# Shaping a minibinder for a GIY-YIG domain-containing protein

Target sequence, from a GIY-YIG domain-containing protein of Methanomicrobiaceae: MNEKGIYCLVFRNPGTTLGIGSLGDVEFSPGWHIYVGSALGQAGFSRVRRHVSLSVEKNKKPRWHVDYLLTSAYFELESVFCGKTAERLECILAGLLGGENVPGFGCSDCRCGSHFFHRDDNPEDEVRSAFEALNLPVHMKKIK

Starting binder, 86 residues: MSEEEEELWAMAREVVREAGEDLRGLVEELEKKREAVRAVNPQAMRIFEMIVRRIKRARDPREREELFDELEDVIFLLLELAERNQ

A model of the two together, with the target as the first chain:
Amino acid sequence: MNEKGIYCLVFRNPGTTLGIGSLGDVEFSPGWHIYVGSALGQAGFSRVRRHVSLSVEKNKKPRWHVDYLLTSAYFELESVFCGKTAERLECILAGLLGGENVPGFGCSDCRCGSHFFHRDDNPEDEVRSAFEALNLPVHMKKIK
Amino acid sequence: MSEEEEELWAMAREVVREAGEDLRGLVEELEKKREAVRAVNPQAMRIFEMIVRRIKRARDPREREELFDELEDVIFLLLELAERNQ
């Protein structure tokens, strides 16, 4: 039906504290953040298009951890990376990125410590390299 | 409208009764546009039905939440397809 795979959302933020559902109040350092997710369901990458739409329209109450960021005025979604695969590689991708992170963020179905990582500098080249290390052709789109 | 389709929409409303306001609203919006949605992609409608039936059978709260997420994704796809066809 739709292409499936794993994806990253790259956000920029000025530093803020937000309530993130069950995680409670979380302090986010200024800079960039990378969210790692999967779109392996029947609707495939429409999930990513839904995230992009939410970041612009901000028109629903959050359900997922990432929804709190997409609806926040403090987080700008700067780019999206999608890699087509039928395999559950999102945790491996998260492990390749690693580093400073928000514990428990986005980890409802796995044993990873986090799927949400902070960087002081723009991480877009790093994210592309991580997809390449998994041998996944990656498509990147800048969001304006 | 066929009896089978009416049963599908009744089931969809039933399974999201305990979901959040946003998902219930999305199901209502999709139902209002059912003529346009039916015309554009029968395969996507079958996927919608499959997910609705899985939610109805799910007993694990975590599984239900994941299925609600999938339902939202499929409704978004169907609304996109209906809009593109107009």

The target site was strongly basic. Ser46, Arg47, Arg49, Arg50 and Ser53 lay in helical structure, while loops supplied Gln42, Ala43, Lys60, Lys61, Arg63, Trp64 and the acidic Asp109. The binder faced it mainly with helix 4, helped by helices 2 and 3.

Every structure and binding effect described here was computed, not measured. Each candidate was made by mutating the template, the best binder up to that point, and was compared with it.

## Met11 to Asn, Val27 to Arg, Ala39 to Ser

With Met11 to Asn, Val27 to Arg and Ala39 to Ser, the binder was predicted to far outperform the template. These positions, in helices 1 and 2, made no stable target contact before or after. Elsewhere, binder Ala19 gained a backbone hydrogen bond to target Arg63, and binder Asp22 and Glu66 gained salt bridges to target Arg63 and Arg47, respectively. The helices may have settled differently, but no single mutation could be credited. This candidate became the template.

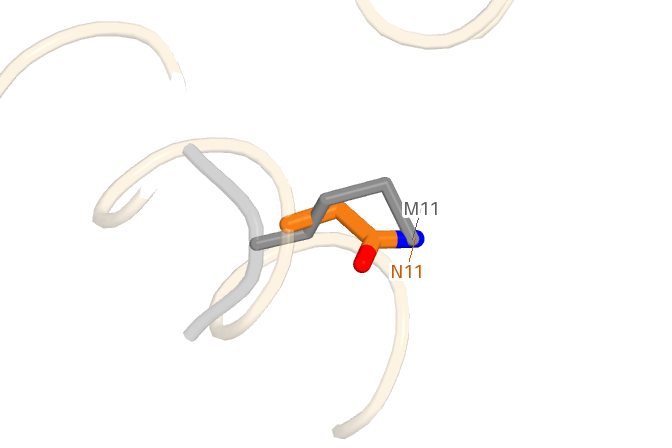
Met11 to Asn, with no target residue near enough to draw; close-ups show old side chains in gray, new ones in orange and target residues in blue. Throughout, dashed lines are the polar contacts of just the one model drawn; the text counts only contacts that most of the models share.

## Asp69 to Asn, Glu72 to Gln, Leu77 to Phe

The predicted affinity conferred by Asp69 to Asn, Glu72 to Gln and Leu77 to Phe trailed far behind the template's, and no reliable binding mode emerged. In helix 4, Asp69 had paired with target Arg47 and Arg50, and Glu72 with target Arg50 and Lys60. Leu77 had rested against target Asn2, Ala43 and Ser46. Removing two charges while enlarging a packed side chain offered several possible causes.

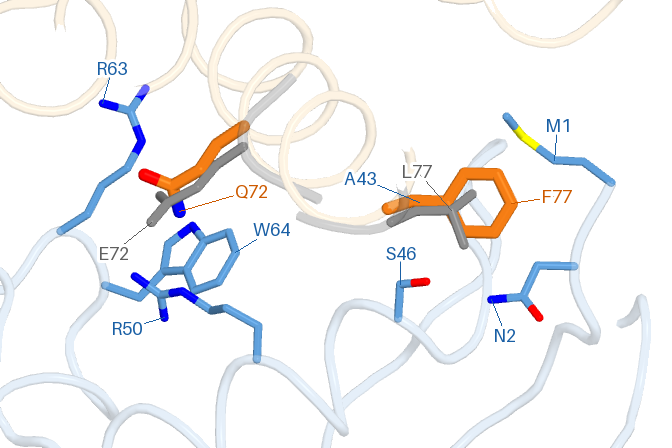
Leu77 to Phe and Glu72 to Gln, with target residues including Ala43, Ser46 and Arg50.

## Asp73 to Pro

Incorporating Asp73 to Pro was predicted to reduce affinity sharply, leaving the binder's placement uncertain. Asp73 had formed salt bridges with target Arg47 and Arg50 and a backbone hydrogen bond with target Ser46. Proline has neither a charge nor an amide hydrogen, so it probably both removed an anchor and distorted helix 4.

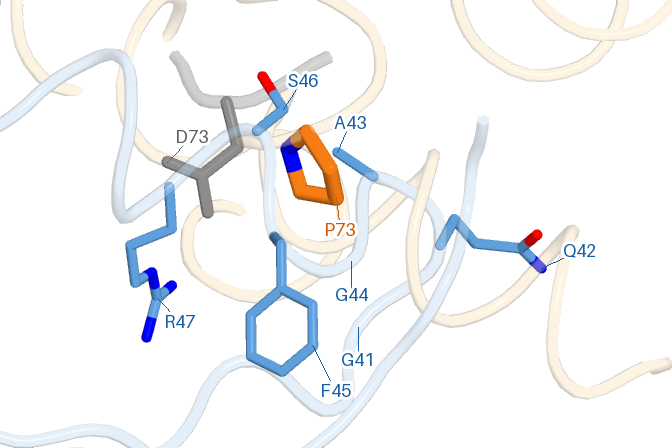
Asp73 to Pro, overlaid on the template's pose, near target Ser46 and Arg47.

## Glu72 to Asp, Phe76 to Ile, Leu77 to Glu

Carrying Glu72 to Asp, Phe76 to Ile and Leu77 to Glu, the binder was predicted to do far worse than the template, with no dependable pose. Phe76 had lain against target Arg49, Arg50 and Ser53. An aromatic ring offers arginines a broad face that isoleucine lacks. That loss may have mattered, as may the shorter acid at 72 or the charge replacing leucine's packing at 77.

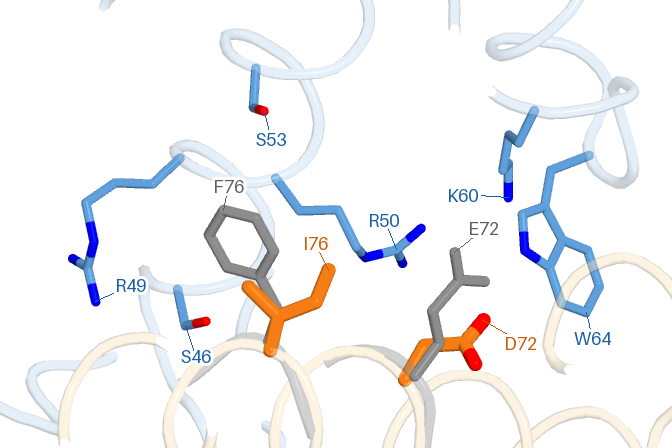
Phe76 to Ile and Glu72 to Asp, overlaid on the template's pose, near target Arg49, Arg50, Ser53 and Lys60.

## Ala19 to Val, Val74 to Ile, Phe76 to Ala

The computed affinity with Ala19 to Val, Val74 to Ile and Phe76 to Ala fell far short of the template's, and the complex could not be modelled with confidence. Ala19 had bonded to target Arg63 through the backbone, and Val74 had only grazed target Ala43. Stripping away the ring at 76 was the likeliest cause, although it was not tested alone.

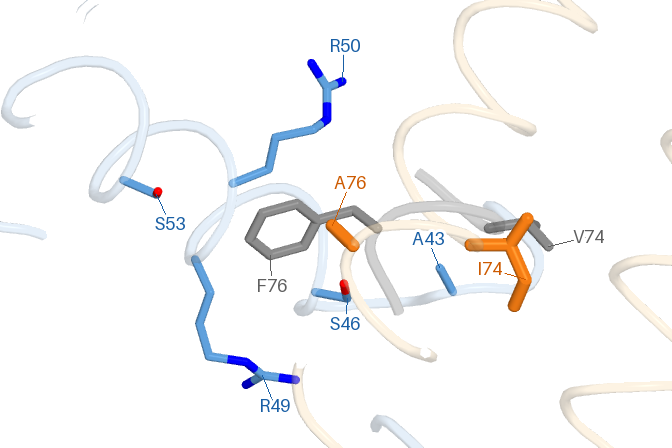
Phe76 to Ala and Val74 to Ile, with target Ala43, Ser46, Arg49, Arg50 and Ser53.

## Glu66 to Leu

Introducing Glu66 to Leu was expected to lower affinity. This helix 4 glutamate had sat near the like charge of target Asp109, but it had also paired with target Arg47. Leucine merely brushed target Asp109, and binder Asp22 lost its salt bridge to target Arg63. The lost attractions apparently outweighed both the relieved repulsion and new contacts with target Gln42 and Ser46.

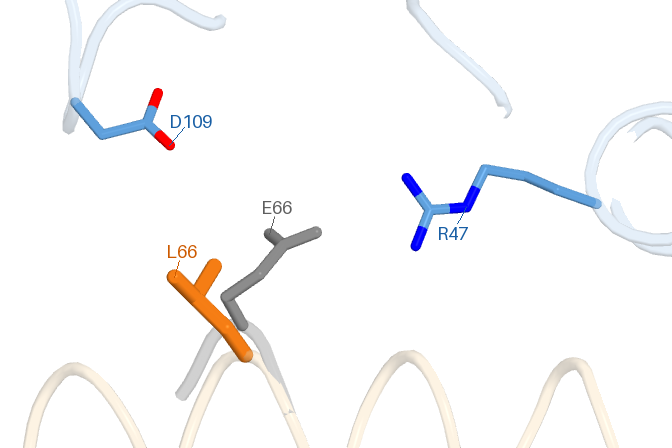
Glu66 to Leu, with target Arg47 and Asp109.

## Asp69 to Gln

With Asp69 to Gln, the binder was predicted to outperform the template. Aspartate had made salt bridges to target Arg47 and Arg50, and had hydrogen-bonded to and packed against target Trp64. Glutamine instead lay against target Arg47 and Trp64. A longer, neutral side chain may have fitted better there, with binder Glu72 and Asp73 already supplying charge nearby. The mutation was carried forward.

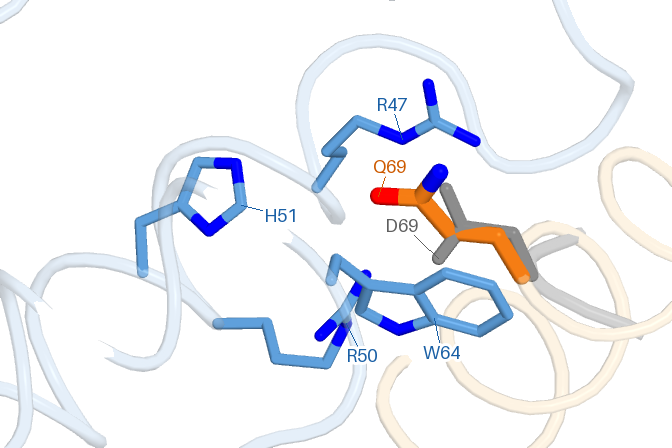
Asp69 to Gln, with target Arg47, Arg50, His51 and Trp64.

## Phe68 to Tyr, Glu72 to Asp, Glu80 to Ala

The modelled affinity conferred by Phe68 to Tyr, Glu72 to Asp and Glu80 to Ala lay far below the template's. Tyr68 gave up phenylalanine's packing against target Trp64. Asp72 kept the salt bridges to target Arg50 and Lys60 but lost the packing on the former and a hydrogen bond to target Trp64. Ala80 abandoned target Arg49, and binder Asp73 lost its bonds to target Ser46 and Arg50. Together these losses probably loosened much of helix 4.

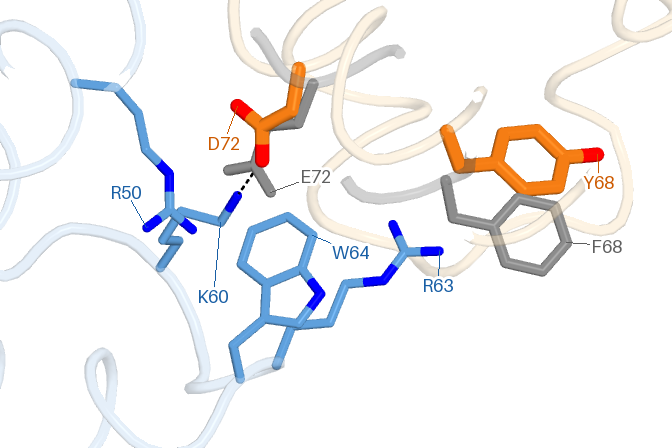
Glu72 to Asp and Phe68 to Tyr, with target Arg50, Lys60, Arg63 and Trp64.

## Glu65 to His, Val74 to Ile, Phe76 to Tyr

Incorporating Glu65 to His, Val74 to Ile and Phe76 to Tyr was predicted to weaken binding greatly. His65 traded a salt bridge with target Arg63 for packing against target Trp64 and Ser108. Ile74, like valine, only skimmed target Ala43. Tyr76 kept target Arg50 but lost Arg49 and Ser53. Further contacts changed along helix 4, suggesting a shift that either the missing acid or the added hydroxyl could have caused.

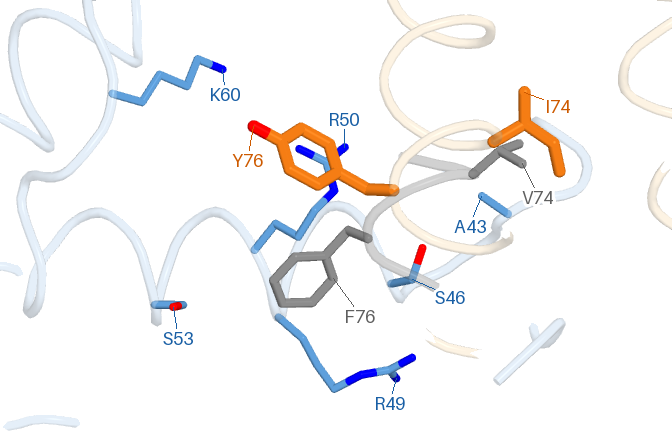
Phe76 to Tyr and Val74 to Ile, with target residues including Ala43, Arg49, Arg50 and Ser53.

## Glu72 to Gln, Leu77 to Ala, Leu81 to Glu

Given Glu72 to Gln, Leu77 to Ala and Leu81 to Glu, the binder underperformed the template in the prediction. Gln72 lay against target Arg50 and hydrogen-bonded to it, but could form no salt bridges. Ala77 lost leucine's packing against target Ala43 and Ser46, while position 81 stayed clear of the target. Lost charge and lost bulk were both plausible causes.

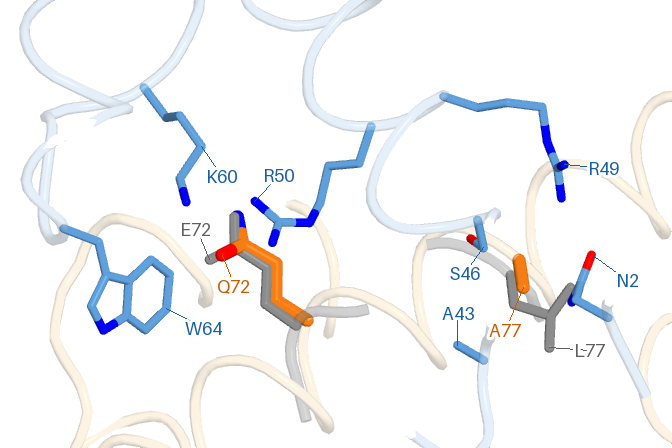
Glu72 to Gln and Leu77 to Ala, with target residues including Ala43, Ser46, Arg50 and Lys60.

## Phe68 to Leu

The predicted affinity conferred by Phe68 to Leu roughly equalled the template's. Leucine packed against target Trp64 as phenylalanine had, suggesting that this contact did not need an aromatic ring. The template kept Phe68.

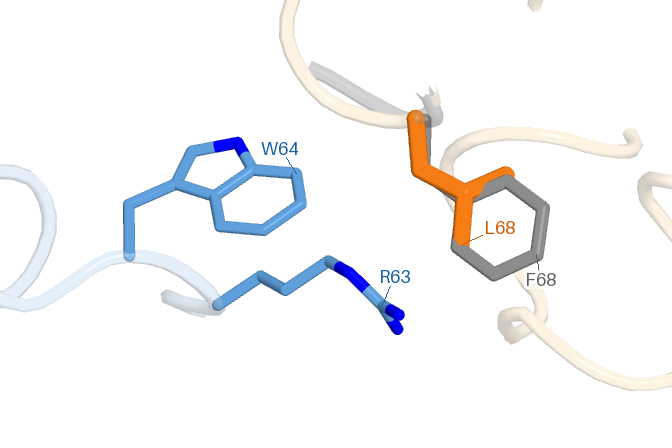
Phe68 to Leu, with target Arg63 and Trp64.

## Glu65 to Asp, Glu72 to Arg, Phe76 to Trp

Combining Glu65 to Asp, Glu72 to Arg and Phe76 to Trp was expected to cut affinity severely, and no trustworthy pose was found. Arginine put a positive charge where Glu72 had paired with target Arg50 and Lys60, making repulsion likely. The shorter Asp65 may also have struggled to reach target Arg63, and Trp76 may have been too bulky.

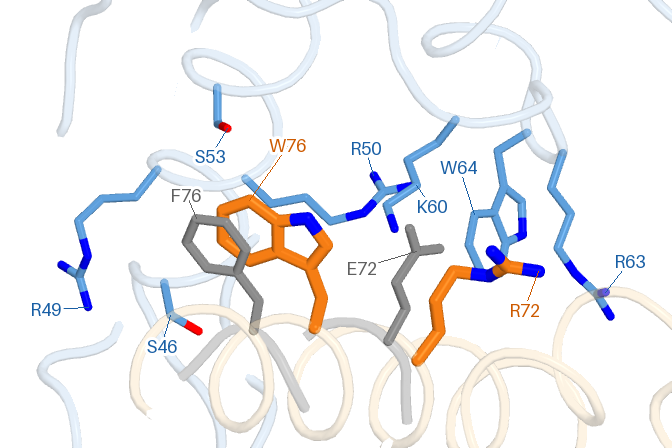
Phe76 to Trp and Glu72 to Arg, with target residues including Arg49, Arg50, Ser53 and Lys60.

## Phe68 to Gly, Glu70 to Leu, Asp73 to Ala

With Phe68 to Gly, Glu70 to Leu and Asp73 to Ala, the binder was predicted to perform far below the template, and its position was unresolved. Glu70 had made only glancing contact with target Gly41 and Arg47. Alanine suits a helix but could not replace the salt bridges of Asp73. Glycine, however, also removed a side chain from the interface and tends to destabilize helices, so the causes remained entangled.

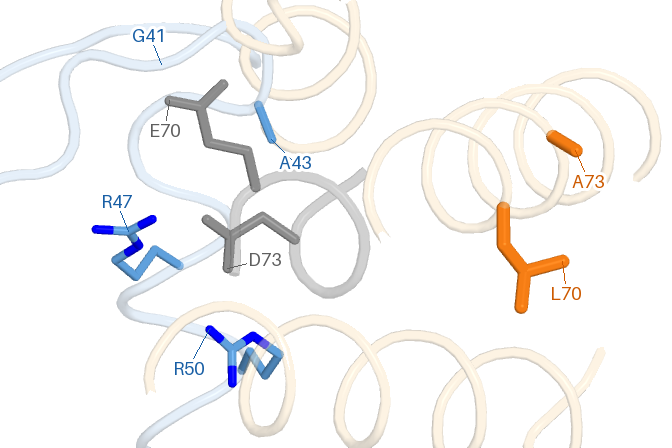
Asp73 to Ala and Glu70 to Leu, overlaid on the template's pose, near target Gly41, Ala43, Arg47 and Arg50.

## Arg62 to Tyr, Glu65 to Leu, Leu81 to Ile

The computed affinity with Arg62 to Tyr, Glu65 to Leu and Leu81 to Ile was much weaker than the template's. Tyr62 lost a faint contact with target Ser108, and position 81 remained outside the interface. Leu65 lost the salt bridge to target Arg63, while binder Ala19 and Leu77 lost their contacts too. The acid at 65 may have helped seat the binder, though no candidate isolated it.

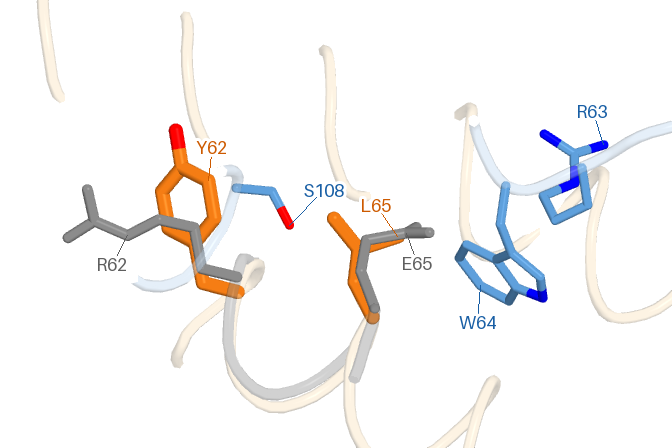
Glu65 to Leu and Arg62 to Tyr, with target Arg63, Trp64 and Ser108.

## Ile47 to Ala, Met50 to Asp, Ala82 to Ile

Incorporating Ile47 to Ala, Met50 to Asp and Ala82 to Ile was predicted to boost affinity. In the binder's helix 3, Ile47 and Met50 had only brushed target Gln42. Now Ala47 packed against it and Asp50 hydrogen-bonded to it, while position 82 stayed out of contact. Binder Asp22 gained contacts with target Lys60 and Lys61, although binder Glu72 lost its bond to target Trp64. Smaller side chains perhaps let helix 3 approach more closely, but the credit belonged to the set, which entered the template together.

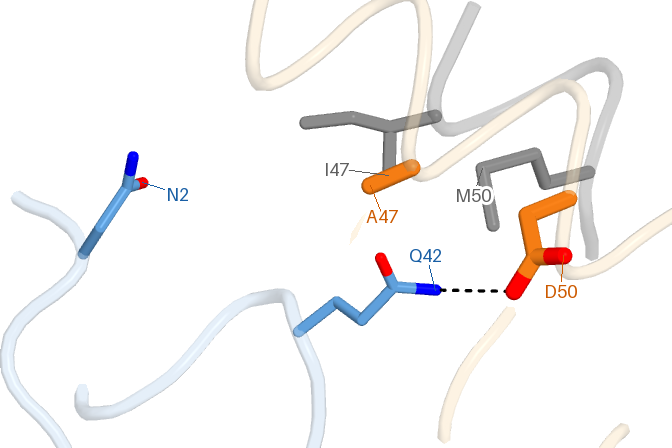
Ile47 to Ala and Met50 to Asp, with target Asn2 and Gln42.

## Ile51 to Tyr

Bearing Ile51 to Tyr, the binder was predicted to underperform the template. This helix 3 isoleucine had scarcely touched target Gln42, whereas tyrosine packed against it and hydrogen-bonded to its backbone. However, binder Gln69 lost a hydrogen bond it had by then formed with target Arg50. The larger ring may have gained contact at the edge by disturbing the center.

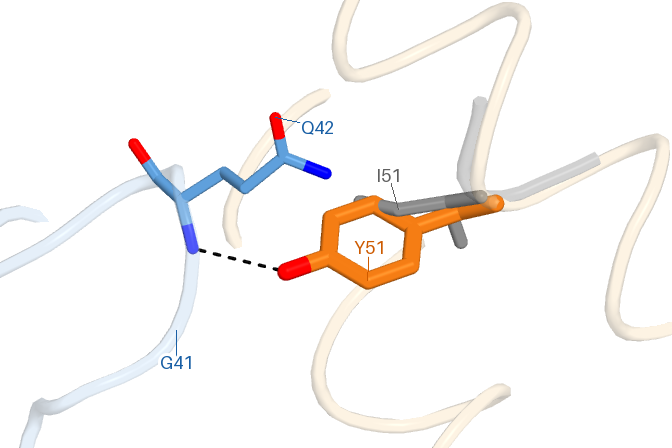
Ile51 to Tyr, with target Gly41 and Gln42.

## Ile51 to Tyr, Arg57 to Ala, Phe68 to Leu

The predicted affinity conferred by Ile51 to Tyr, Arg57 to Ala and Phe68 to Leu trailed the template's. Tyr51 again engaged target Gln42, and the bond from binder Gln69 to target Arg50 again disappeared. Position 57 made no lasting contact, and Leu68, like phenylalanine in this template, only grazed target Arg63 and Trp64. The single mutations tested earlier pointed to Tyr51 as the probable cause.

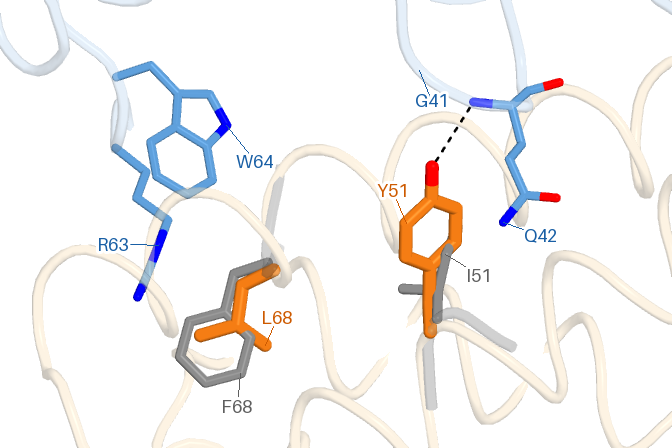
Ile51 to Tyr and Phe68 to Leu, with target Gly41, Gln42, Arg63 and Trp64.

## Arg62 to His, Glu72 to Gln, Leu77 to Ser

Introducing Arg62 to His, Glu72 to Gln and Leu77 to Ser was expected to reduce affinity greatly, and it yielded no convincing complex. Arg62 had been marginal to the interface. The likelier costs were the salt bridges from Glu72 to target Arg50 and Lys60 and the packing of Leu77 against target Ala43 and Ser46.

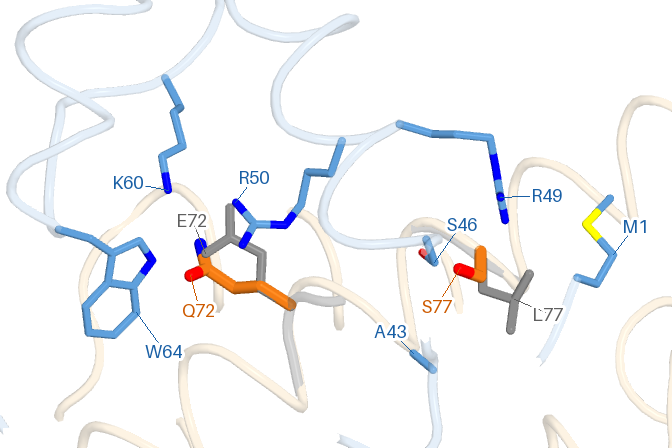
Glu72 to Gln and Leu77 to Ser, overlaid on the template's pose, with target residues including Ala43, Ser46, Arg50 and Lys60.

## The resulting design

The best design carried Met11 to Asn, Val27 to Arg, Ala39 to Ser, Ile47 to Ala, Met50 to Asp, Asp69 to Gln and Ala82 to Ile. It was predicted to bind far better than the starting binder, through a confidently modelled interface.

Final sequence: MSEEEEELWANAREVVREAGEDLRGLREELEKKREAVRSVNPQAMRAFEDIVRRIKRARDPREREELFQELEDVIFLLLELIERNQ

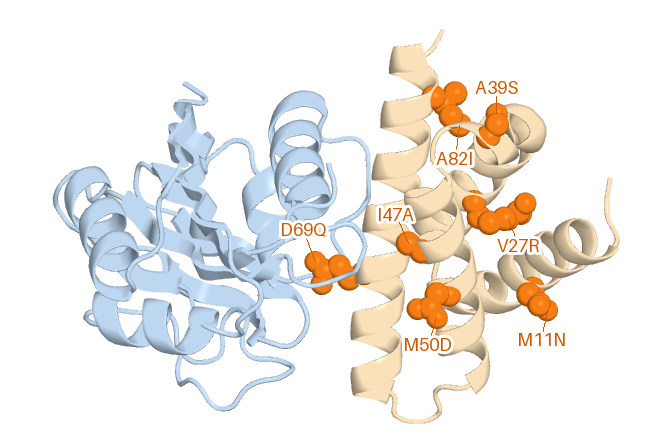
The final complex, with the target pale blue, the binder pale orange and side chains that differ from the start as orange spheres.

## What this target wants

The predictions favored an acidic face on helix 4. Binder Glu65 paired with target Arg63, Glu72 with target Arg50 and Lys60, Asp73 with target Arg47 and Arg50, and Glu80 with target Arg49. Glutamate also beat leucine at 66, whereas neutral glutamine beat aspartate at 69.

Packing came from binder Phe76 against target Arg49, Arg50 and Ser53, and from binder Leu77 against target Ala43 and Ser46. Every candidate altering either fared worse, though always with other mutations present. Position 68 accepted phenylalanine or leucine. Near target Gln42, the favored design had a small residue at binder position 47 and a hydrogen-bond acceptor at 50, while binder Ala19, Glu21 and Asp22 held the target loop containing Lys60, Lys61 and Arg63.

The predictions argued against proline at 73 and tyrosine at 51. Less directly, they discouraged glycine in helix 4, and shortening, neutralizing or reversing the acids that met the target's arginines and lysine.